Interviewer: The target is the Rho-binding antiterminator from Vibrio, or possibly one domain of it. What is the site like?

Designer: It is largely helical, with a hydrophobic patch beside several acidic side chains. Every structure and effect here is predicted, and none comes from measurement.

Interviewer: The target sequence is: MVTCSQYDYIELACLFHLPVKLTLKNGLTYSGTAMDTLRNEHQQECIVLKNEQSEHLIETNALLMMEALSSHPHFTLIKFD

The starting antibody Fv is: VH: QVQLVQSGAEVKKPGSSVKVSCKASGGTFSNFGISWVRQAPGQGLEWMGWITPEYDSTNYAQKFQGRVIITADESSNTAYMELNSLKSEDTAVYYCAKFDNLFDPERGPPLNMAFDIWGQGTMVTVSS VL: DIVLTQTPLSLPVSLGDQASISCRSSQSRLSSHRRRYAHWYLQKPGQSPKLLIYKVSERASGVPDRFSGSGSGTDFTLKISRVEAEDLGVYFCSQRFSTSLITFGAGTKLELK

This is the structural model for those sequences.
């Protein structure tokens, strides 16, 4: 059986357009709707996070944790150690 | 077992729209997602988009962004795909297919997007 | 952008032969923390596609054990140990690259010599 990595939850959040709070290793935080994954101009995997003001491309390697901002059965908090 | 039954064949003129339905039976509609895939005559498969009704979430292939609308009606267990501004190159068989949207330790999260049940297909012919 | 290349495009066989179909992604870089999954479908003449193999190597329900999948990275393979008449048709691989990008290979037609 293939086991799920913590990074698979990023794809899940995007698939369901879940509202999340992302905390980065540098301490910055972003809240918004997970929309998709894509690669930036440096070919780094990113999550697209959208809120009412802007879209953010956040490198998945920079993530420390992702917290659910809605109730659903898949996760409450994911840590990316 | 889940089954997907699609609406019947359609003949359309260029510039018009088509709305194909996909009715699910034998399962709870909110427990899975519906994807739409088309196949032009003699050609391969082309993904168009999906919907996860439980989360009211849609994603569209870039090629179809702005022309395709995918919706679901939970009360009738039916998904719909509407394609606007039809052109002759939109002539194809349109399939709906389901994928699991629940976490499963054996399958992992729905990130794999395997389409395990397919509808019978709906032929849409666009000609003047 | 991202292309899945299937080889061969046509595979003539005799019943009982072994068969092997390749699927290669044009995108070679993977993030250090994410796996790509390949899926395989069979479309018999006049029918809808049917899932055979998901997540590289997992057989779908009801699929005989003569079908096997393998591979990693950008290269994936479907094998049929003994081709039967019911196996004839067109085989498609697929991969998801994002929630907005799912790609199918062009297909491999498995047909009698």
């Amino acid at each position: 059986m293939v086991t799920c990595s913590q990074y698979d939850y990023i794809e899940l959040a995007c698939l369901f357009h879940l509202p999340v709070k992302l905390t980065l290793k540098n301490g910055l935080t972003y809240s918004g709707t997970a929309m998709d994954t894509l690669r930036n101009e440096h070919q780094q995997e990113c999550i697209v996070l959208k809120n009412e003001q802007s879209e953010h491309l956040i490198e998945t390697n920079a993530l420390l944790m992702m917290e659910a901002l809605s109730s659903h059965p898949h996760f409450t908090l994911i840590k990316f150690d | 077992q889940v089954q997907l039954v699609q609406s019947g064949a359609e003949v359309k003129k260029p510039g018009s729209s088509v709305k194909v339905s996909c009715k699910a039976s034998g399962g709870t509609f909110s427990n899975f997602g519906i994807s739409w895939v088309r196949q032009a005559p003699g050609q391969g498969l082309e993904w168009m988009g999906w919907i996860t009704p439980e989360y009211d979430s849609t994603n569209y292939a870039q090629k179809f962004q702005g022309r395709v609308i995918i919706t679901a009606d939970e009360s009738s267990n039916t998904a719909y795909m509407e394609l606007n501004s039809l052109k002759s190159e939109d002539t194809a068989v349109y399939y709906c297919a389901k994928f699991d949207n629940l976490f499963d330790p054996e399958r992992g999260p729905p990130l794999n997007m395997a389409f395990d049940i397919w509808g019978q297909g709906t032929m849409v012919t666009v000609s003047s | 952008d991202i292309v899945l290349t299937q080889t061969p495009l046509s595979l003539p066989v005799s019943l009982g032969d072994q068969a092997s179909i390749s699927c290669r992604s044009s995108q070679s870089r993977l993030s250090s923390h994410r796996r790509r999954y390949a899926h395989w479908y069979l479309q018999k003449p006049g029918q809808s596609p049917k899932l055979l193999i998901y997540k590289v190597s997992e057989r779908a329900s009801g699929v005989p054990d003569r079908f096997s999948g393998s591979g990693s990275g950008t290269d994936f393979t479907l094998k049929i140990s003994r081709v039967e008449a019911e196996d004839l048709g067109v085989y498609f691989c697929s991969q998801r690259f994002s929630t907005s990008l799912i790609t199918f290979g062009a297909g491999t037609k498995l047909e009698l010599k």

How are residues identified?

Designer: Numbering is sequential along each chain. Binder residues carry VH or VL; all others are the target's.

Interviewer: The first step puts histidine in place of VH Tyr55 and leucine in place of VL Ser98. What happens?

Designer: The tyrosine rests against Phe16 and Leu18 and hydrogen-bonds to His74; the serine grazes Asp36 and Thr37. The predicted effect is strongly negative. No reliable pose emerges to explain why, and the starting design remains the baseline.

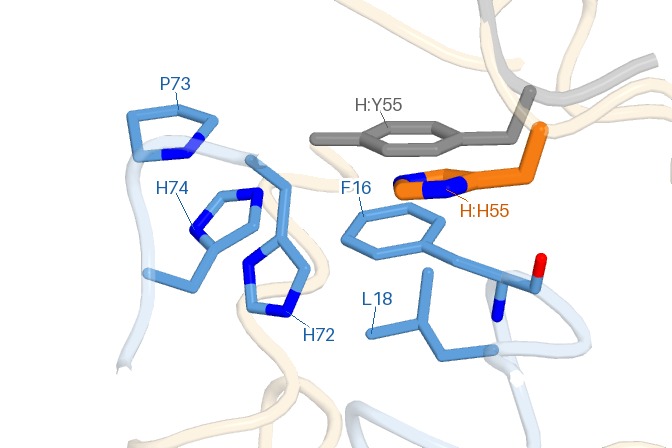
Histidine (orange) in place of VH Tyr55 (gray), overlaid on the earlier pose near target Phe16, Leu18 and His74 (blue). In every panel, a dashed line is a polar contact in that particular model; a bond that most other predictions lack is treated as absent in the text.

Interviewer: What about valine in place of both VL Arg34 and VL Thr99?

Designer: The arginine forms salt bridges with Glu11 and Glu45 and hydrogen-bonds to Thr37; the threonine touches Cys14 and Leu15 and hydrogen-bonds to Asp36. A strongly positive predicted effect makes this the baseline. VL Val34 has no stable contact, while VL Val99 lies against Glu11, Cys14, Leu15 and Asp36. A nonpolar group may suit the Leu15 area, but either replacement could be responsible.

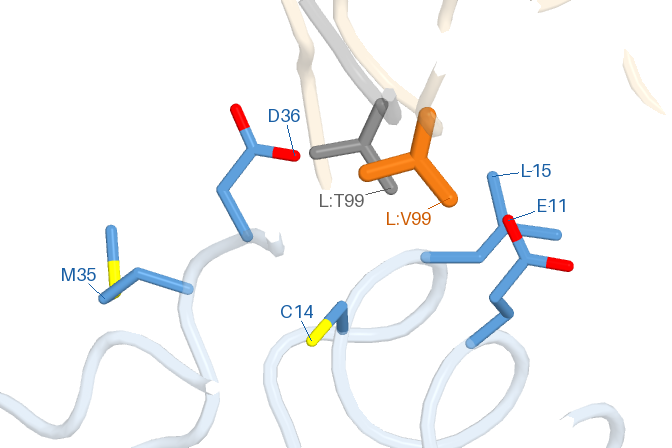
Valine in place of VL Thr99, with target Glu11, Cys14, Leu15 and Asp36.

Interviewer: And phenylalanine in place of VH Pro109?

Designer: This CDR-H3 proline sits against Asp8, Tyr9 and Leu12. The predicted effect is negative, so proline stays. The new ring finds no lasting contact, suggesting that packing is given up for little return.

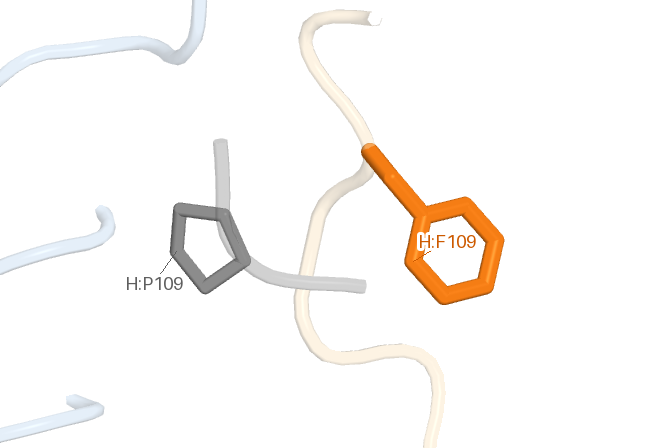
Phenylalanine in place of VH Pro109, with the earlier binder overlaid on the new pose.

Interviewer: What does alanine in place of VL Ser100 do?

Designer: The serine, in CDR-L3, hydrogen-bonds to Asp36. Replacing it has a large negative predicted effect. Alanine lacks the hydroxyl and makes no steady contact, so that bond probably matters.

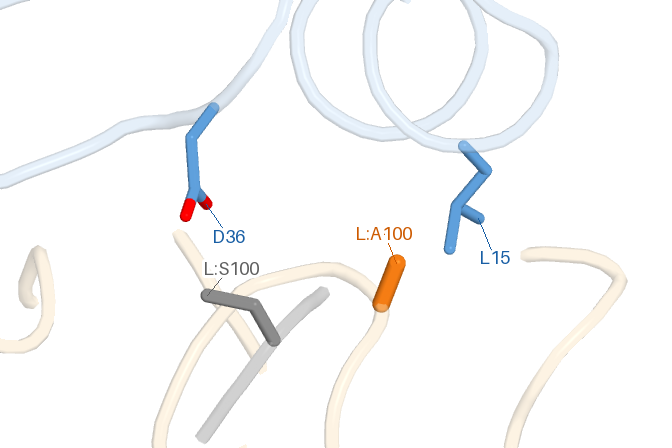
Alanine in place of VL Ser100, with target Leu15 and Asp36.

Interviewer: How about tyrosine in place of VH Asn101, with lysine in place of VH Leu111?

Designer: The asparagine touches Phe16, and the leucine meets Asp8, Glu11 and Leu12. Here the predicted effect is positive, and both replacements join the baseline. Tyrosine covers Leu15 and Phe16, while lysine has no regular partner. Broader hydrophobic coverage may help, though this step cannot separate the two.

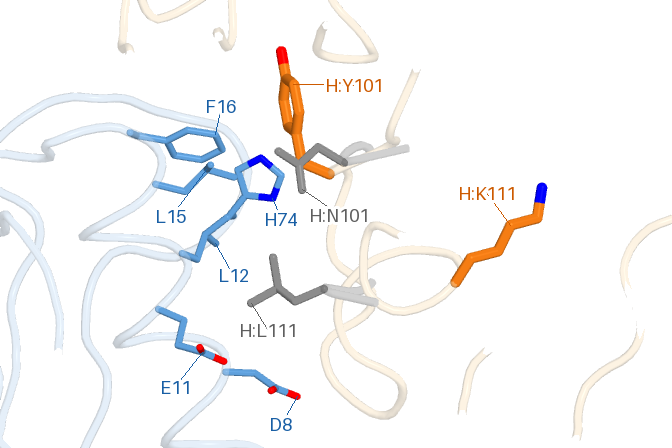
Tyrosine in place of VH Asn101 and lysine in place of VH Leu111, with target Asp8, Leu12, Leu15 and Phe16.

Interviewer: And leucine in place of that VH Tyr101?

Designer: Against tyrosine, which spans Leu15 and Phe16, the predicted effect is negative. Leucine reaches only Phe16, and VH Phe99 also loses Leu15. The larger ring seems to fill this space better, and it stays.

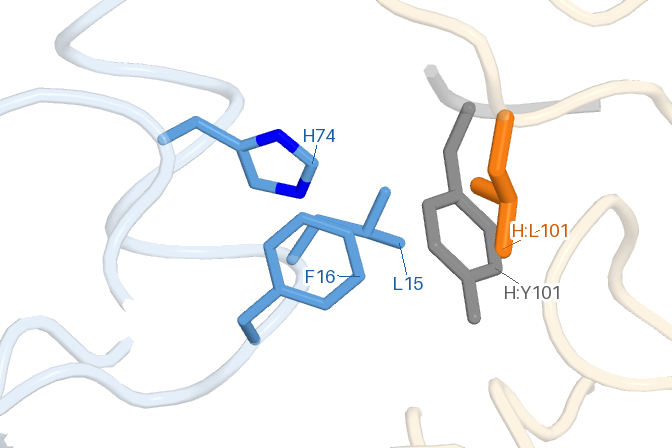
Leucine in place of VH Tyr101, with target Leu15, Phe16 and His74.

Interviewer: What follows from tyrosine in place of VH Gly108 and glycine in place of VL Ser31?

Designer: The original glycine skims Asp8, and the serine skims Arg39 and Glu45. The predicted effect is neutral, leaving the baseline unchanged. Tyrosine leans on Asp8 and the new glycine grazes Arg39, so added contact need not bring a gain.

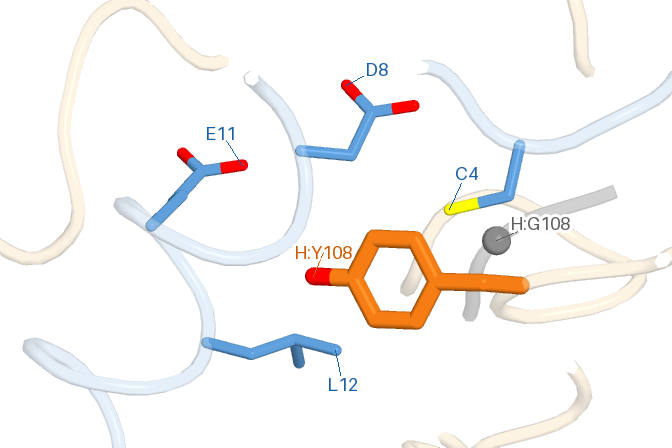
Tyrosine in place of VH Gly108, with target Cys4, Asp8, Glu11 and Leu12.

Interviewer: Take tryptophan in place of VH Thr52 and leucine in place of VH Asn59.

Designer: In CDR-H2, the threonine contacts Leu15 and Phe16, while the asparagine hydrogen-bonds to His17 and the Leu15 backbone. The pair is dropped, with a strongly negative predicted effect. There is no trustworthy pose, so crowding by tryptophan is only a guess.

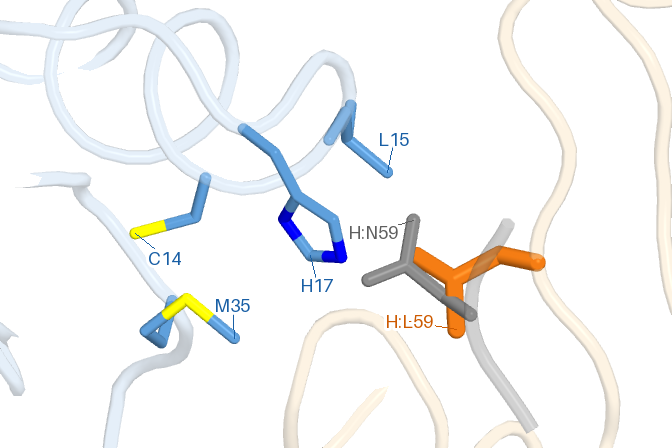
Leucine in place of VH Asn59, with target Cys14, Leu15, His17 and Met35.

Interviewer: What about asparagine in place of VL Arg29 and lysine in place of VL Arg36?

Designer: The first arginine's backbone hydrogen-bonds to Arg39; the second forms a salt bridge with Glu45. With a neutral predicted effect, the baseline stands. Asparagine only brushes Arg39, but lysine keeps the bridge, suggesting either positive side chain serves.

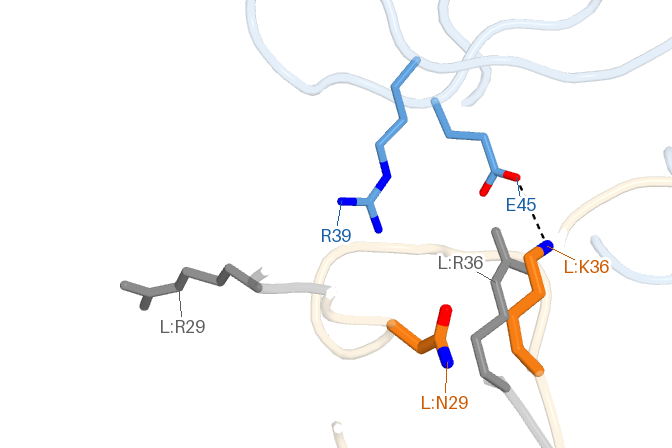
Asparagine in place of VL Arg29 and lysine in place of VL Arg36, near target Arg39 and Glu45, with the earlier binder overlaid on the new pose.

Interviewer: And phenylalanine in place of VH Pro109 on the current baseline?

Designer: Proline now only grazes Asp8. The predicted effect is positive, and phenylalanine enters the baseline. Its ring settles against Leu12 and Leu15. Unlike before, proline has little packing to lose, and the departure of VH Leu111 may have freed room beside Leu12.

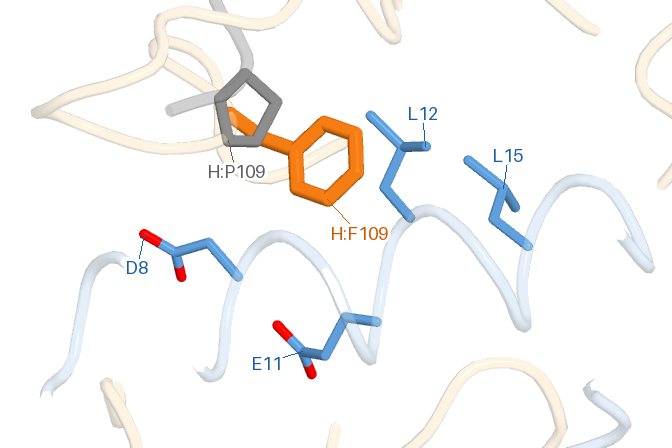
Phenylalanine in place of VH Pro109, with target Asp8, Glu11, Leu12 and Leu15.

Interviewer: How do arginine in place of VH Thr52 and methionine in place of VL Ser32 fare?

Designer: The threonine lies against Leu15 and Phe16; the serine just reaches Cys4. Their replacement has a strongly negative predicted effect and is discarded. Arginine keeps both contacts and methionine holds none, while VH Tyr55, VH Ser57 and VH Tyr101 lose some packing. A bulky, charged residue may disturb this hydrophobic patch.

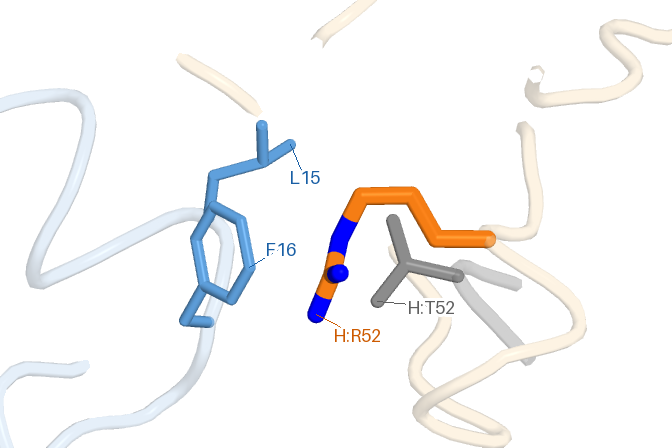
Arginine in place of VH Thr52, with target Leu15 and Phe16.

Interviewer: Consider serine in place of VL Arg96 and aspartate in place of VL Ser100.

Designer: The arginine pairs with Glu11, and the original serine hydrogen-bonds to Asp36. The predicted effect is large and negative, so neither replacement is kept. Both interactions vanish, aspartate bonds to His17, and the pose shifts. Removing positive charge and adding negative charge probably suits this acidic surface poorly.

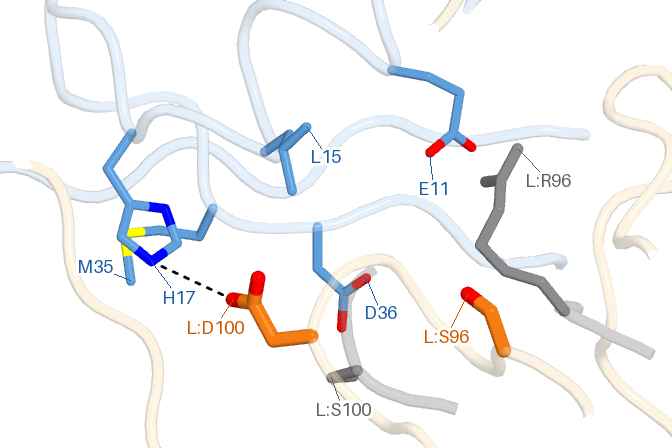
Serine in place of VL Arg96 and aspartate in place of VL Ser100, with target Glu11, His17 and Asp36.

Interviewer: What about alanine in place of VH Ser57 and threonine in place of VL Ile102?

Designer: The serine hydrogen-bonds to the Leu15 backbone and touches Phe16 and His17; the isoleucine has no stable contact. The predicted effect is negligible, and the baseline holds. Alanine retains the packing and threonine stays unengaged, so the serine's hydroxyl looks dispensable.

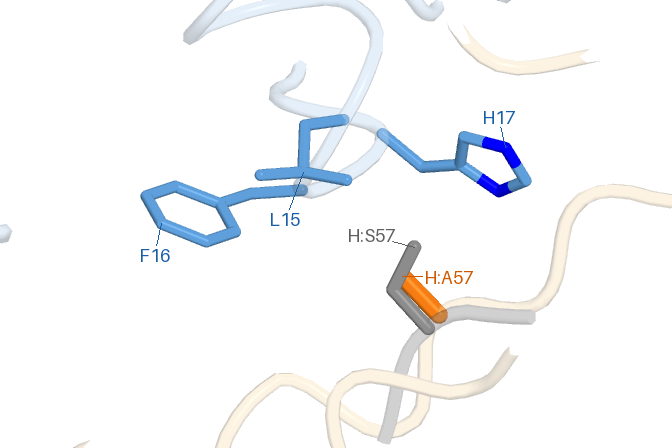
Alanine in place of VH Ser57, with target Leu15, Phe16 and His17.

Interviewer: What happens with alanine in place of VH Gly108 and tyrosine in place of VH Met113?

Designer: In CDR-H3, the glycine brushes Asp8 and the methionine grazes Leu15. A negative predicted effect leaves the baseline as it is. Alanine still only brushes Asp8 and tyrosine rests on Leu15, but VH Tyr55 loses Leu18, VH Phe103 loses Asp8, and VH Glu106 loses its backbone hydrogen bond to Ser5. The added ring may displace its neighbors, or losing glycine may strain the loop.

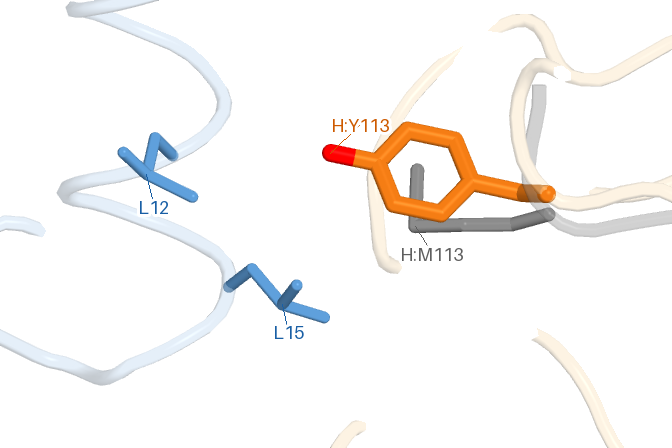
Tyrosine in place of VH Met113, with target Leu12 and Leu15.

Interviewer: And alanine in place of VL Leu30?

Designer: The leucine hardly reaches Arg39. This step is predicted to be neutral and is not retained. Alanine makes similarly faint contact, so the longer side chain apparently adds little.

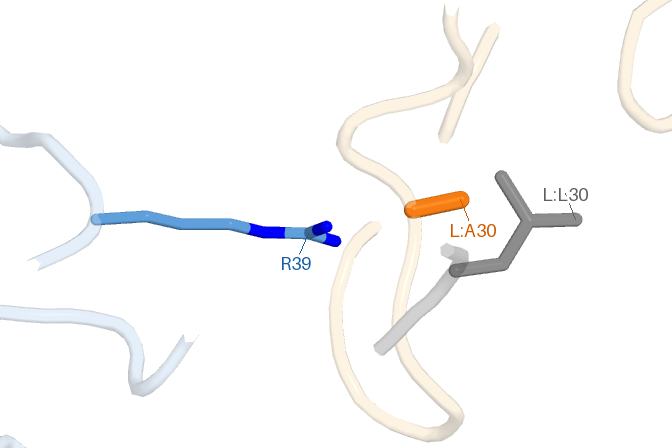
Alanine in place of VL Leu30, with target Arg39.

Interviewer: What comes of isoleucine in place of VH Asn59 and glutamine in place of VH Pro105?

Designer: The asparagine hydrogen-bonds to His17, and the proline skims Ser5 and Tyr9. The baseline stays, as the predicted effect is neutral. Isoleucine rests on Leu15, perhaps offsetting the lost bond, while glutamine brushes Tyr9.

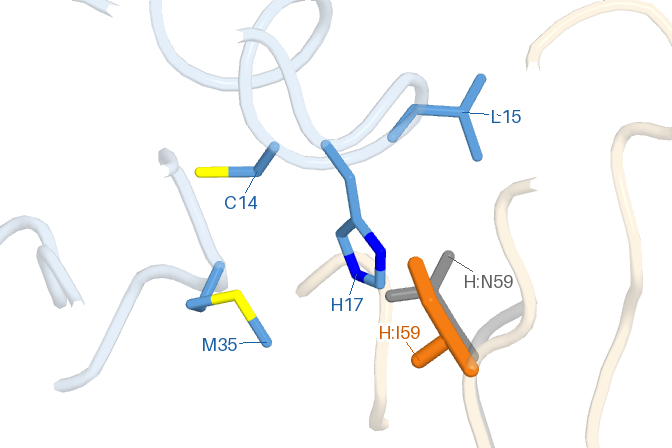
Isoleucine in place of VH Asn59, with target Cys14, Leu15, His17 and Met35.

Interviewer: And glycine in place of VH Pro105, with lysine in place of VL Arg96?

Designer: The proline lightly touches Ser5 and Tyr9; the arginine bridges to Glu11. Essentially no effect is predicted, and neither replacement carries forward. Glycine keeps the faint contacts and lysine the salt bridge, suggesting that charge is what counts opposite Glu11.

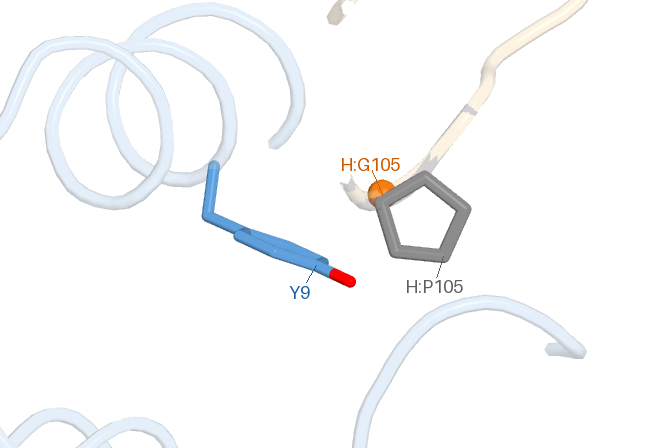
Glycine in place of VH Pro105, with target Tyr9.

Interviewer: Which design comes out best?

Designer: The one with VL Val34, VL Val99, VH Tyr101, VH Phe109 and VH Lys111. Relative to the start, the predicted effect is strongly positive, with a confidently modelled interface.

Its sequence is: VH: QVQLVQSGAEVKKPGSSVKVSCKASGGTFSNFGISWVRQAPGQGLEWMGWITPEYDSTNYAQKFQGRVIITADESSNTAYMELNSLKSEDTAVYYCAKFDYLFDPERGFPKNMAFDIWGQGTMVTVSS VL: DIVLTQTPLSLPVSLGDQASISCRSSQSRLSSHVRRYAHWYLQKPGQSPKLLIYKVSERASGVPDRFSGSGSGTDFTLKISRVEAEDLGVYFCSQRFSVSLITFGAGTKLELK

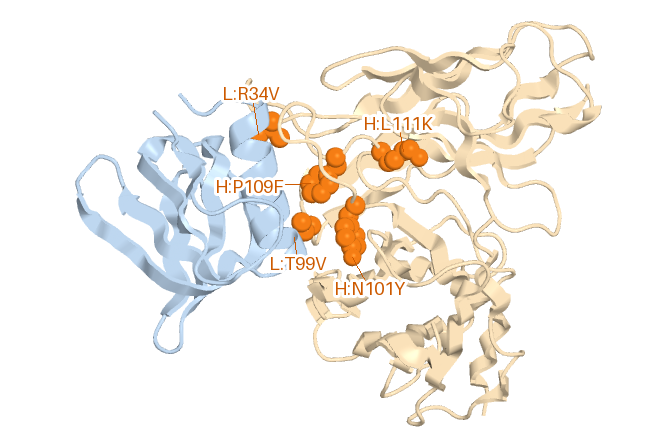
The whole complex, with the target pale blue, the binder pale orange and side chains that differ from the start as orange spheres.

Interviewer: What does this target want from a binder?

Designer: The predictions favor hydrophobic cover over Leu12, Leu15 and Phe16: tyrosine at VH 101, possibly valine at VL 99, and phenylalanine at VH 109 when its neighbors let it reach the patch. Around that, they favor a serine hydroxyl at VL 100 for Asp36, and accept arginine or lysine at VL 96 and VL 36, facing Glu11 and Glu45.

They disfavor alanine at VL 100 and leucine at VH 101. On the weaker evidence of paired replacements, they also favor keeping VH Tyr55 and VL Ser98, avoiding bulk at VH 52 and VH 113, and keeping negative charge away from Asp36.